The target was an archaeal protein of the DUF424 family, possibly a single domain of it, and the binder was an antibody Fv. The site spanned strands, helices and loops, and combined hydrophobic side chains with charged ones.

Target sequence: MIYVKYHKDVIAMCDEDLIGKKFEDSDRQLEISERFYKGELVSEEEAVDILKKGENMNLVGEEVISLALKEKIINEQDVIKIGGVKHAQIYSVA

Starting design: VH: EVQLVQSGGDLVQPGGSLRLSCAVSGFDFELNPMTWVRQAPGRGLEWVSLILFEVLTVYADSVKGRFTISRDNSKNTLYLQMNSLRVEDTAVYYCARAVLHRRPHVSFDYWGQGTLVTVSS VL: DIQMTQSPSALSASVGDRVTITCQASQDINTYLNWYQQKPGKAPKLLIYDASKLQTGVPSRFSGGGSGTDFTFTISSLQPEDIATYYCHQSSGYRNTFGQGTKVELK

Co-folded model of the target and the binder:
Amino acid sequence: MIYVKYHKDVIAMCDEDLIGKKFEDSDRQLEISERFYKGELVSEEEAVDILKKGENMNLVGEEVISLALKEKIINEQDVIKIGGVKHAQIYSVA
Amino acid sequence: EVQLVQSGGDLVQPGGSLRLSCAVSGFDFELNPMTWVRQAPGRGLEWVSLILFEVLTVYADSVKGRFTISRDNSKNTLYLQMNSLRVEDTAVYYCARAVLHRRPHVSFDYWGQGTLVTVSS
Amino acid sequence: DIQMTQSPSALSASVGDRVTITCQASQDINTYLNWYQQKPGKAPKLLIYDASKLQTGVPSRFSGGGSGTDFTFTISSLQPEDIATYYCHQSSGYRNTFGQGTKVELK
């Protein structure tokens, strides 16, 4: 399942099992803070609906990134990997 | 109006510490990435660090392990904690607002006025 | 780190001249490149983002182009107020590198 939290101008989404963890490589640190990511816990079907409607999204984890790639919300170029964890940040082009 | 007001610049000895502050107004600070960029006297721009929300921090190799970027969203303030300062860290330090684009990249659209840090014995 | 090589390091031109500055990345950075103008004693000003997109409020005589490793910045008709140092900036993967700068002077 996937955590979803609504902020004013961004929707934060992460895989359930990543919450509260920190990942890093030589010069980058990725923190999956409860404050930013821990909101409503949703199914994959619900997550897909949210991905299709979101204007700005911050996505972390293999599950949510795979859904976004499958639905063509993002492409492989939008994904970076930090400490073995996939992350994408997107916003709509208006 | 968007404003970035910097403070904390000083003269310090090598090995010393200093904390720079960048107080912001006129935009939703919590939702924007922020960055530090420095410029040694008579030299070009050098990126120092970036923070995306409270999630991702990135450092230039020259400062990794010595500098820490942080933010306090309740005070609308960006910080740069500089430890183990060296003479080559002497520069004007700018804070800037970053704008996220669709791809994983940013541009820096509003800049603070700059603050001078001098490291010498 | 991705290195950015900017050319030329300095140039002189007359008012009305077309000015071209180039920037080369050490690896493919897609269109993740910006251009800034900086006048002495002032903070830099963003002119072009995403290689070719004009920042709001920037005159249309400024333009940018390119993708991958080779990028250009053009002033179609140089004005006296365009005398400044110009920098390219790459931001791929949230790592950032500036070119060394190009000083533009009046002839």

Residues are numbered sequentially along each chain. Binder residues are marked VH or VL, and unmarked residues belong to the target. All structures and outcomes were computed, and none was tested experimentally. Each trial applied one or more swaps to the reference, the best design up to that point, which was initially the starting design.

## Trial 1: VH L56F and VL R95N

VH Leu56 in CDR-H2 packed against Ile82, while VL Arg95 in CDR-L3 formed a salt bridge with Asp27 and lay near Arg28. Swapping them for phenylalanine and asparagine was predicted to impair binding severely. No reliable complex emerged, and either the added bulk or the lost charge could have been responsible.

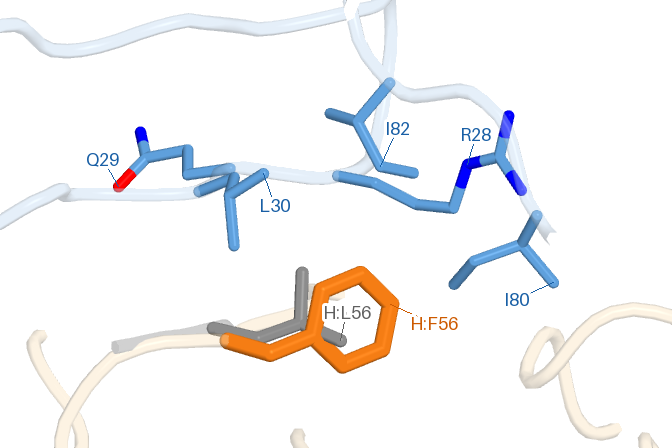
VH L56F near Arg28, Ile80 and Ile82, with the old side chain in gray, the new one in orange and target residues in blue. Throughout, dashed lines are the polar contacts of just the one model drawn; some don't hold up in repeat predictions, and the text doesn't count them.

## Trial 2: VH L52R and R102G

VH Leu52 in CDR-H2 grazed Asn58 and His87, and VH Arg102 in CDR-H3 hydrogen-bonded to the backbone of Ile73. With arginine and glycine in their places, predicted affinity decreased sharply. The binding mode became uncertain. A long, charged side chain may fit poorly at VH position 52, although neither swap was isolated.

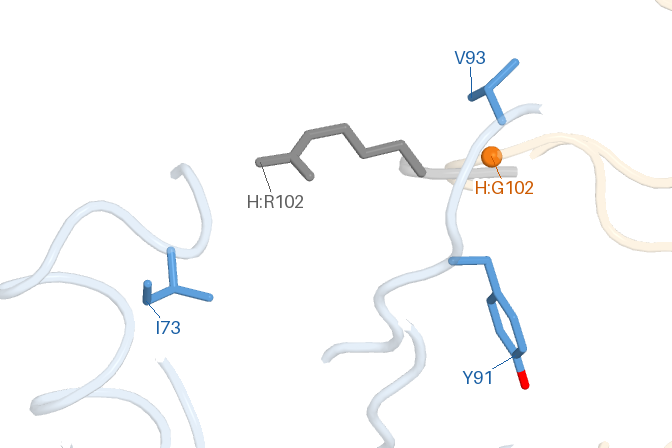
VH R102G beside Ile73, Tyr91 and Val93.

## Trial 3: VH L56P

Proline replaced VH Leu56, the partner of Ile82. The variant was predicted to bind far worse and could not be docked with confidence. The neighbouring VH Val55 and VH Thr57 made backbone hydrogen bonds with Glu31 and Gln29, so proline probably distorted this strand pairing as well as removing leucine's packing.

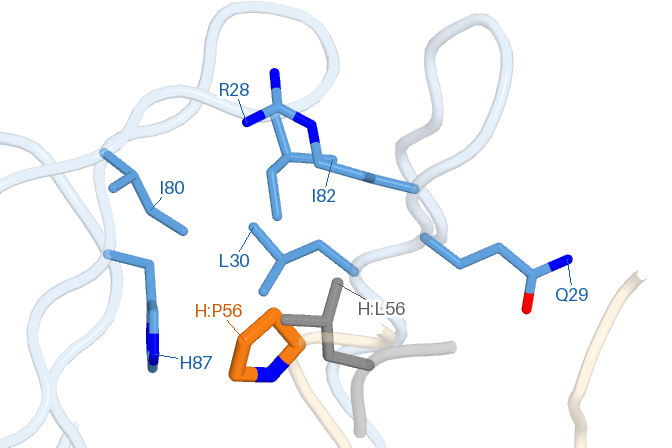
VH L56P among Gln29, Leu30 and Ile82.

## Trial 4: VH R102L and VL Y94H

These swaps replaced VH Arg102, bonded to the Ile73 backbone, and VL Tyr94, which rested on Ile80 from CDR-L3. Predicted binding was essentially unchanged, and the reference was retained. The histidine still met Ile80, while the leucine only brushed Tyr91. VH Asp28 lost its salt bridge to Lys8, and VH Pro104 its packing on Asp78 and Ile80. The arginine's hydrogen bond thus appeared dispensable.

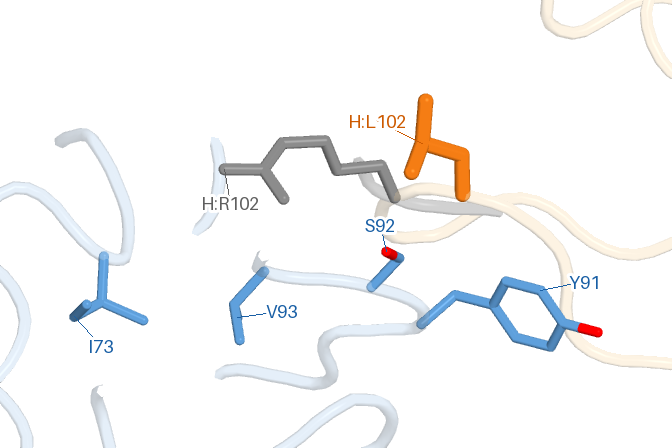
VH R102L with Ile73, Tyr91 and Val93.

## Trial 5: VH L52G and H101F

VH Leu52 lay lightly against Asn58 and His87, as did VH His101, in CDR-H3, against Gln89 and Tyr91. Glycine and phenylalanine at these positions were predicted to diminish binding greatly, leaving no dependable model of the complex. Such faint contacts did not explain the loss, though the leucine may have supported the shape of CDR-H2.

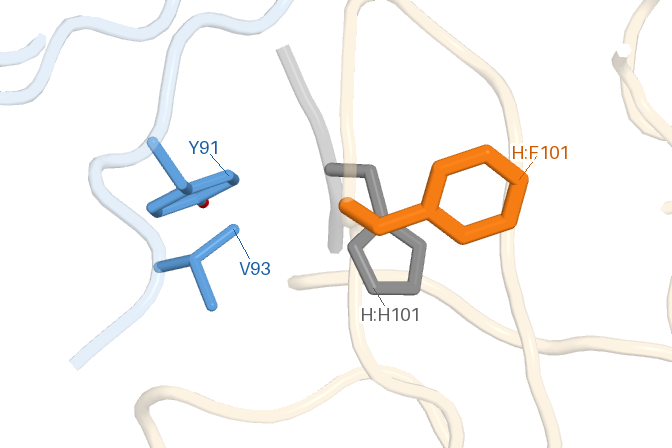
VH H101F next to Tyr91 and Val93.

## Trial 6: VH E54Y

VH Glu54 in CDR-H2 hydrogen-bonded to Ser33, formed a salt bridge with Arg35 and packed against Arg35 and Phe36. Tyrosine here brought a large decrease in predicted affinity. No credible arrangement was found, plausibly because a bulky neutral ring could not replace a carboxylate suited to both the serine and the arginine.

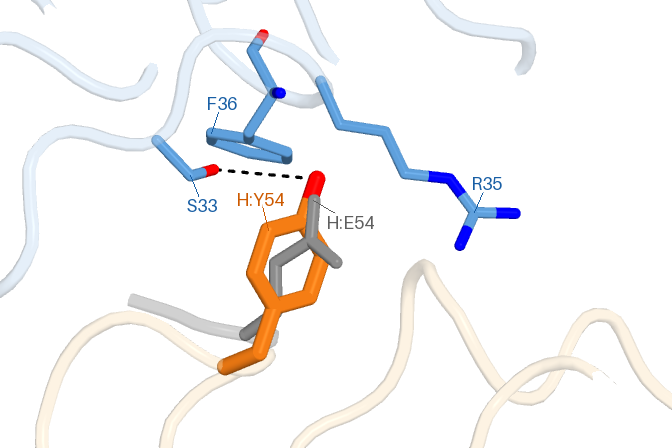
VH E54Y facing Ser33, Arg35 and Phe36.

## Trial 7: VH F53I and V55I

In CDR-H2, VH Phe53 lay against Val10, Phe36 and Gln89, while VH Val55 contacted Phe36 and Tyr37 and paired with the Glu31 backbone. Changing both to isoleucine was predicted to impair binding drastically. The complex was left unresolved. Since both positions stayed hydrophobic, this patch seemed sensitive to shape.

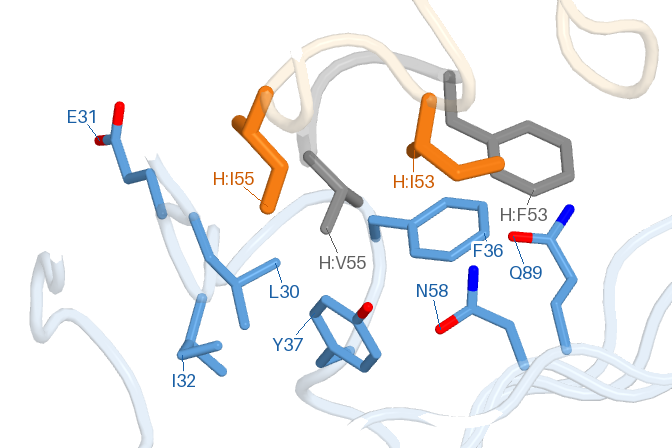
VH V55I and F53I near Glu31, Phe36, Tyr37 and Gln89.

## Trial 8: VH L100I and VL R95H

Isoleucine replaced VH Leu100, which packed on Gln89 and Tyr91 from CDR-H3, and histidine replaced VL Arg95, the salt-bridge partner of Asp27. This design was predicted to bind much worse, and its placement was unreliable. Altered branching could have spoiled the packing, or the shorter, mostly neutral histidine could have forfeited the salt bridge.

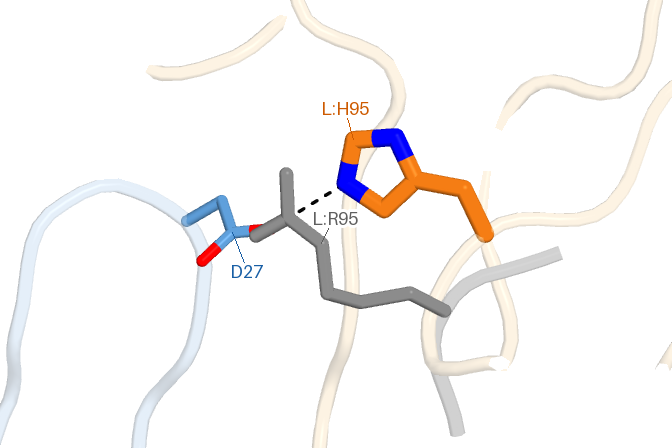
VL R95H opposite Asp27.

## Trial 9: VH L52G and VL R95K

VH Leu52, at the edge of Asn58 and His87, became glycine, and VL Arg95, paired with Asp27, became lysine. Predicted affinity decreased steeply, and no trustworthy complex was obtained. Keeping the positive charge was not enough here, but the glycine, shared with trial 5, prevented a verdict on lysine itself.

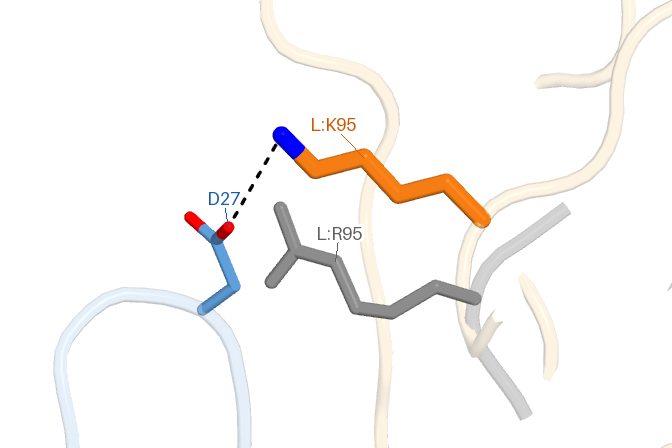
VL R95K alongside Asp27.

## Trial 10: VH V55H and L56N

VH Val55 packed against Phe36 and Tyr37, and VH Leu56 against Ile82. Their replacement by histidine and asparagine was predicted to diminish binding severely. The Fv had no well-defined position on the target, probably because polar side chains matched these hydrophobic surfaces poorly.

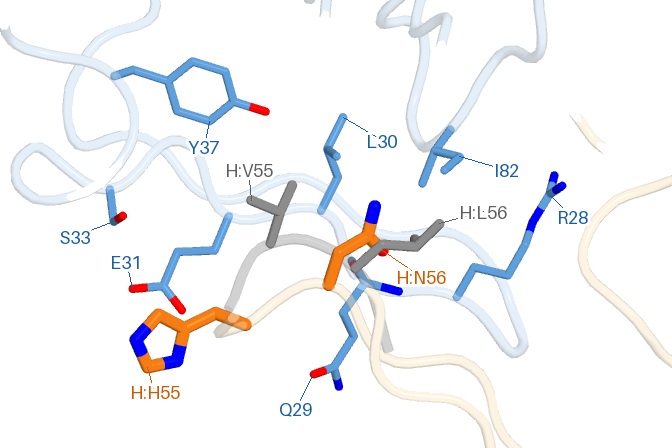
VH V55H and L56N laid onto the earlier design's pose, near Glu31, Tyr37 and Ile82.

## Trial 11: VH E30Y and E54S

VH Glu30 in CDR-H1 and VH Glu54 both formed salt bridges with Arg35, and the latter also engaged Ser33 and Phe36. With tyrosine and serine substituted, the Fv was predicted to bind far worse. No convincing complex remained, consistent with Arg35 needing an acidic partner.

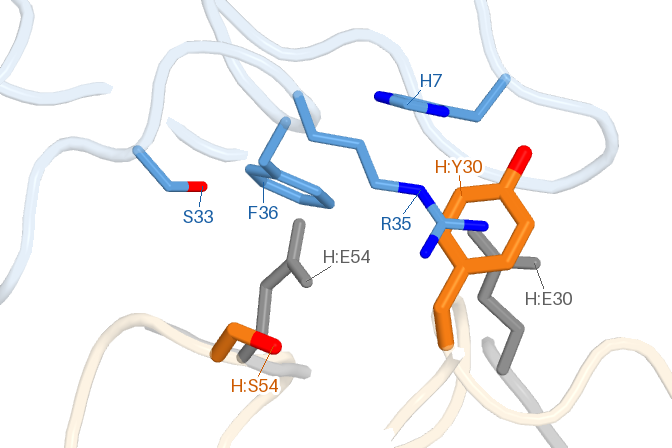
VH E54S and E30Y around Ser33, Arg35 and Phe36.

## Trial 12: VH V58R and H101M

VH Val58 in CDR-H2 packed against Arg28, whereas VH His101 only skimmed Gln89 and Tyr91. Arginine and methionine in their places were predicted to impair binding heavily, and the docking became uncertain. Repulsion between the new arginine and Arg28 was a plausible cause, though the methionine could have contributed.

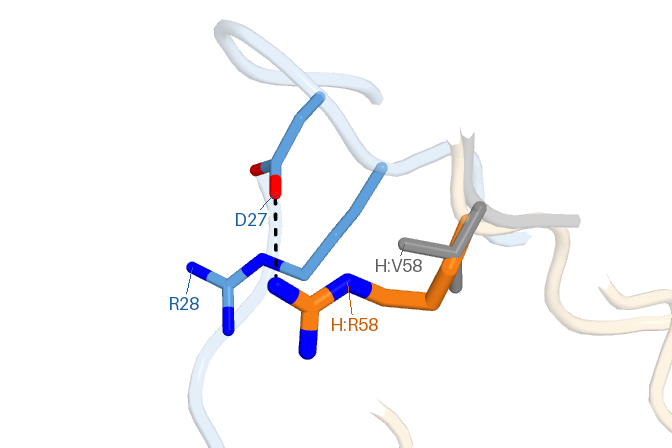
VH V58R beside Asp27 and Arg28.

## Trial 13: VH E54I

Isoleucine replaced VH Glu54, which engaged Ser33, Arg35 and Phe36. Predicted affinity decreased, though less than with tyrosine. The isoleucine packed on Ser33 and Phe36 but made neither the hydrogen bond nor the salt bridge, and VH Pro104 lost contact with Asp78. Packing alone apparently could not make up for the carboxylate. The starting design remained the reference.

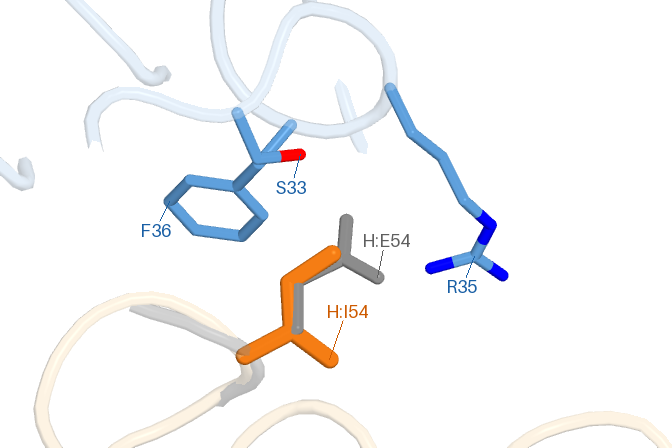
VH E54I with Ser33, Arg35 and Phe36.

## Trial 14: VH P104M

VH Pro104 in CDR-H3 lay against Asp78 and Ile80. Methionine was predicted to improve binding, and this variant became the reference. It kept those contacts, while VL Tyr94 gained packing and a hydrogen bond with His87 and VH Arg102 released Ile73. A longer side chain on a freer backbone may have let the loops settle more closely.

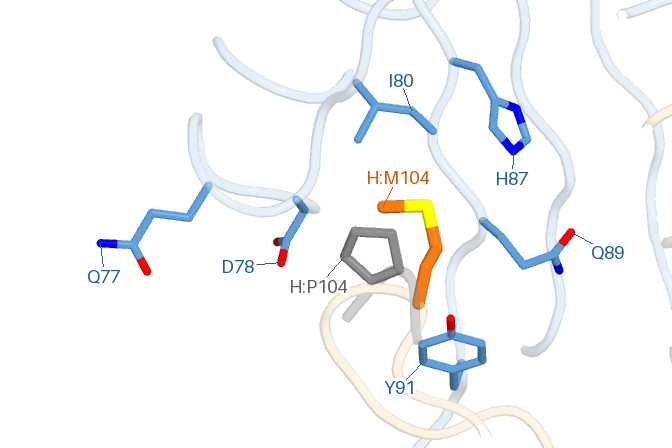
VH P104M near Asp78, Ile80, His87 and Gln89.

## Trial 15: VH L31M and R103N

In the new reference, VH Leu31 in CDR-H1 packed on Asp9, and VH Arg103 in CDR-H3 hydrogen-bonded to Gln77 and rested on Asp78. Methionine and asparagine were together predicted to boost binding, and both were carried forward. The methionine stayed on Asp9, while the asparagine made only slight contact with Gln77 and Asp78, so the contacts did not account for the gain.

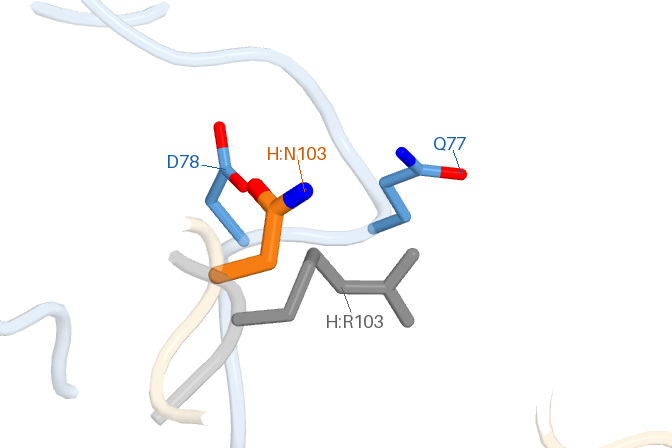
VH R103N next to Gln77 and Asp78.

## Trial 16: VH F53Y and H101A

VH Phe53 packed against Val10 and Phe36, while VH His101 now had no persistent target contact. With tyrosine and alanine, predicted affinity increased, and both swaps entered the reference. The tyrosine preserved the aromatic packing, and the alanine grazed Tyr91 and Val93.

Elsewhere, VH Leu100 gained packing on Tyr91 and VH Lys64 on Asp27, although VH Asp61 approached the like-charged Asp27. VH Val55 and VH Leu56 lost contact with Leu30, and VL Gly93 lost a hydrogen bond to Arg28. The smaller alanine may have eased the approach to Tyr91, but neither swap could be credited alone.

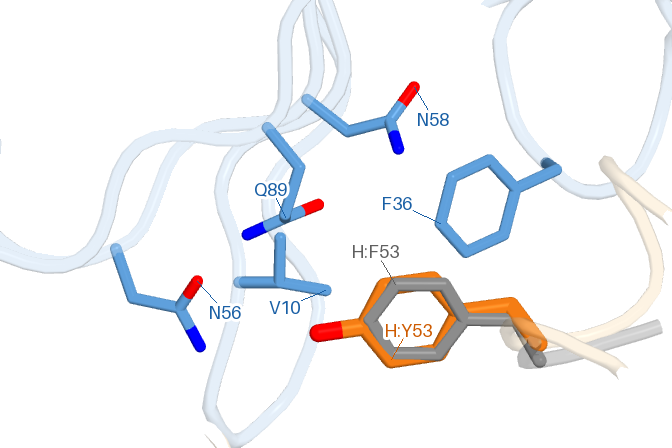
VH F53Y among Val10, Phe36, Asn58 and Gln89.

## Trial 17: VH L56F and L100D

Phenylalanine replaced VH Leu56, on Ile82, and aspartate replaced VH Leu100, on Gln89 and Tyr91. The pair was predicted to diminish binding greatly and was discarded. The phenylalanine reached Arg28, Ile80 and Ile82, whereas the aspartate kept only Tyr91. The ring may have crowded its surroundings, or the charge may have been costly to bury.

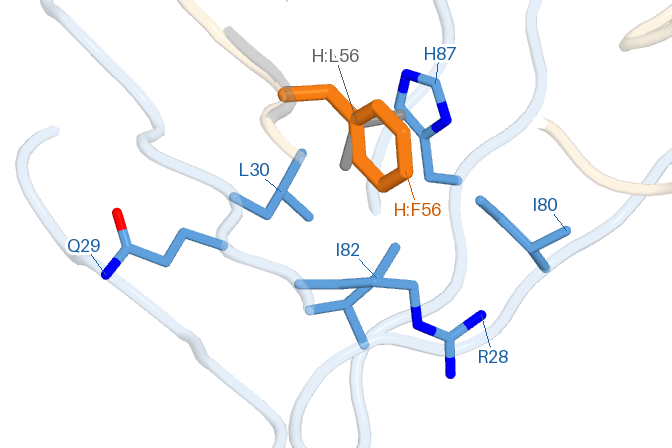
VH L56F against Arg28, Ile80 and Ile82.

## Trial 18: VH R102G and VL Y94G

VH Arg102 by now only brushed Tyr91, while VL Tyr94 packed on Ile80, His87 and Gln89 and hydrogen-bonded to His87. With glycine at both positions, the design was predicted to bind better and became the reference. VH Gly102 grazed Gln89 and Tyr91, and VL Gly94 made no lasting contact. However, VH Leu56 gained packing on Ile80, VH Asn103 on Ile90 and VH Met104 on Ala88.

Removing bulk probably let these residues move closer. The result also suggested that VH L52R had caused the loss in trial 2, although the surrounding sequence had since changed.

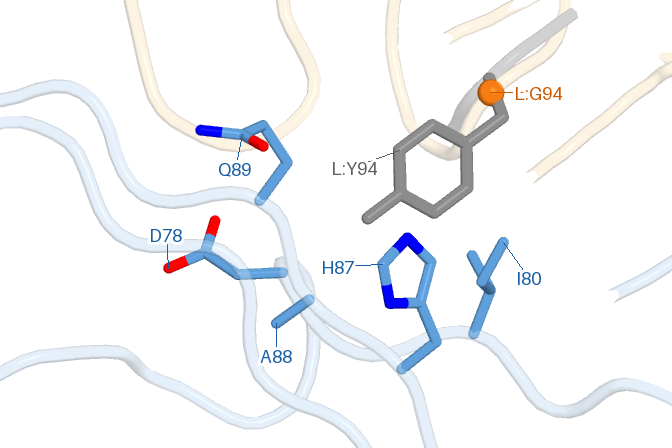
VL Y94G near Ile80, His87 and Gln89.

## What the predictions favored

The best design overall came from trial 18 and carried VH L31M, F53Y, H101A, R102G, R103N and P104M, with VL Y94G. It was predicted to bind far better than the starting design, with a confidently modelled interface.

Final design: VH: EVQLVQSGGDLVQPGGSLRLSCAVSGFDFEMNPMTWVRQAPGRGLEWVSLILYEVLTVYADSVKGRFTISRDNSKNTLYLQMNSLRVEDTAVYYCARAVLAGNMHVSFDYWGQGTLVTVSS VL: DIQMTQSPSALSASVGDRVTITCQASQDINTYLNWYQQKPGKAPKLLIYDASKLQTGVPSRFSGGGSGTDFTFTISSLQPEDIATYYCHQSSGGRNTFGQGTKVELK

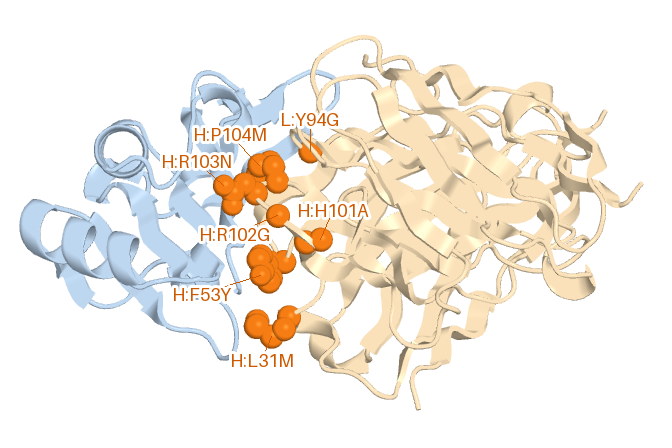
The final complex, with the target in pale blue, the binder in pale orange and side chains that differ from the start as orange spheres.

CDR-H2 carried the core of the interface, with VH Val55, VH Thr57 and VH Tyr59 pairing with the backbone of Glu31, Gln29 and Asp27. The predictions favored an aromatic ring at VH position 53 against Val10 and Phe36, valine at VH 55 against Phe36 and Tyr37, and leucines at VH 52, 56 and 100 against Gln89, Ile80, Ile82 and Tyr91. They also favored glutamate at VH 54 for Ser33 and Arg35. VH Glu30 and VL Arg95 supplied further salt bridges to Arg35 and Asp27, though neither was varied alone.

In CDR-H3, the preference was for small residues at VH 101 and 102, followed by asparagine and methionine. In the final model, VH Asn103 hydrogen-bonded to Asp78 and the Tyr91 backbone, while VH Met104 packed on Ile80 and Ala88 and paired with the Gln89 backbone. Glycine at VL 94 appeared to leave room for this fit, and VH Met31 covered the loop from His7 to Val10.

The clearest things to avoid were proline at VH 56 and loss of the acid at VH 54. On the weaker evidence of paired swaps, the predictions also disfavored reshaping the hydrophobic side chains of CDR-H2, placing polar residues against the hydrophobic patches, and putting a positive charge at VH 58 opposite Arg28.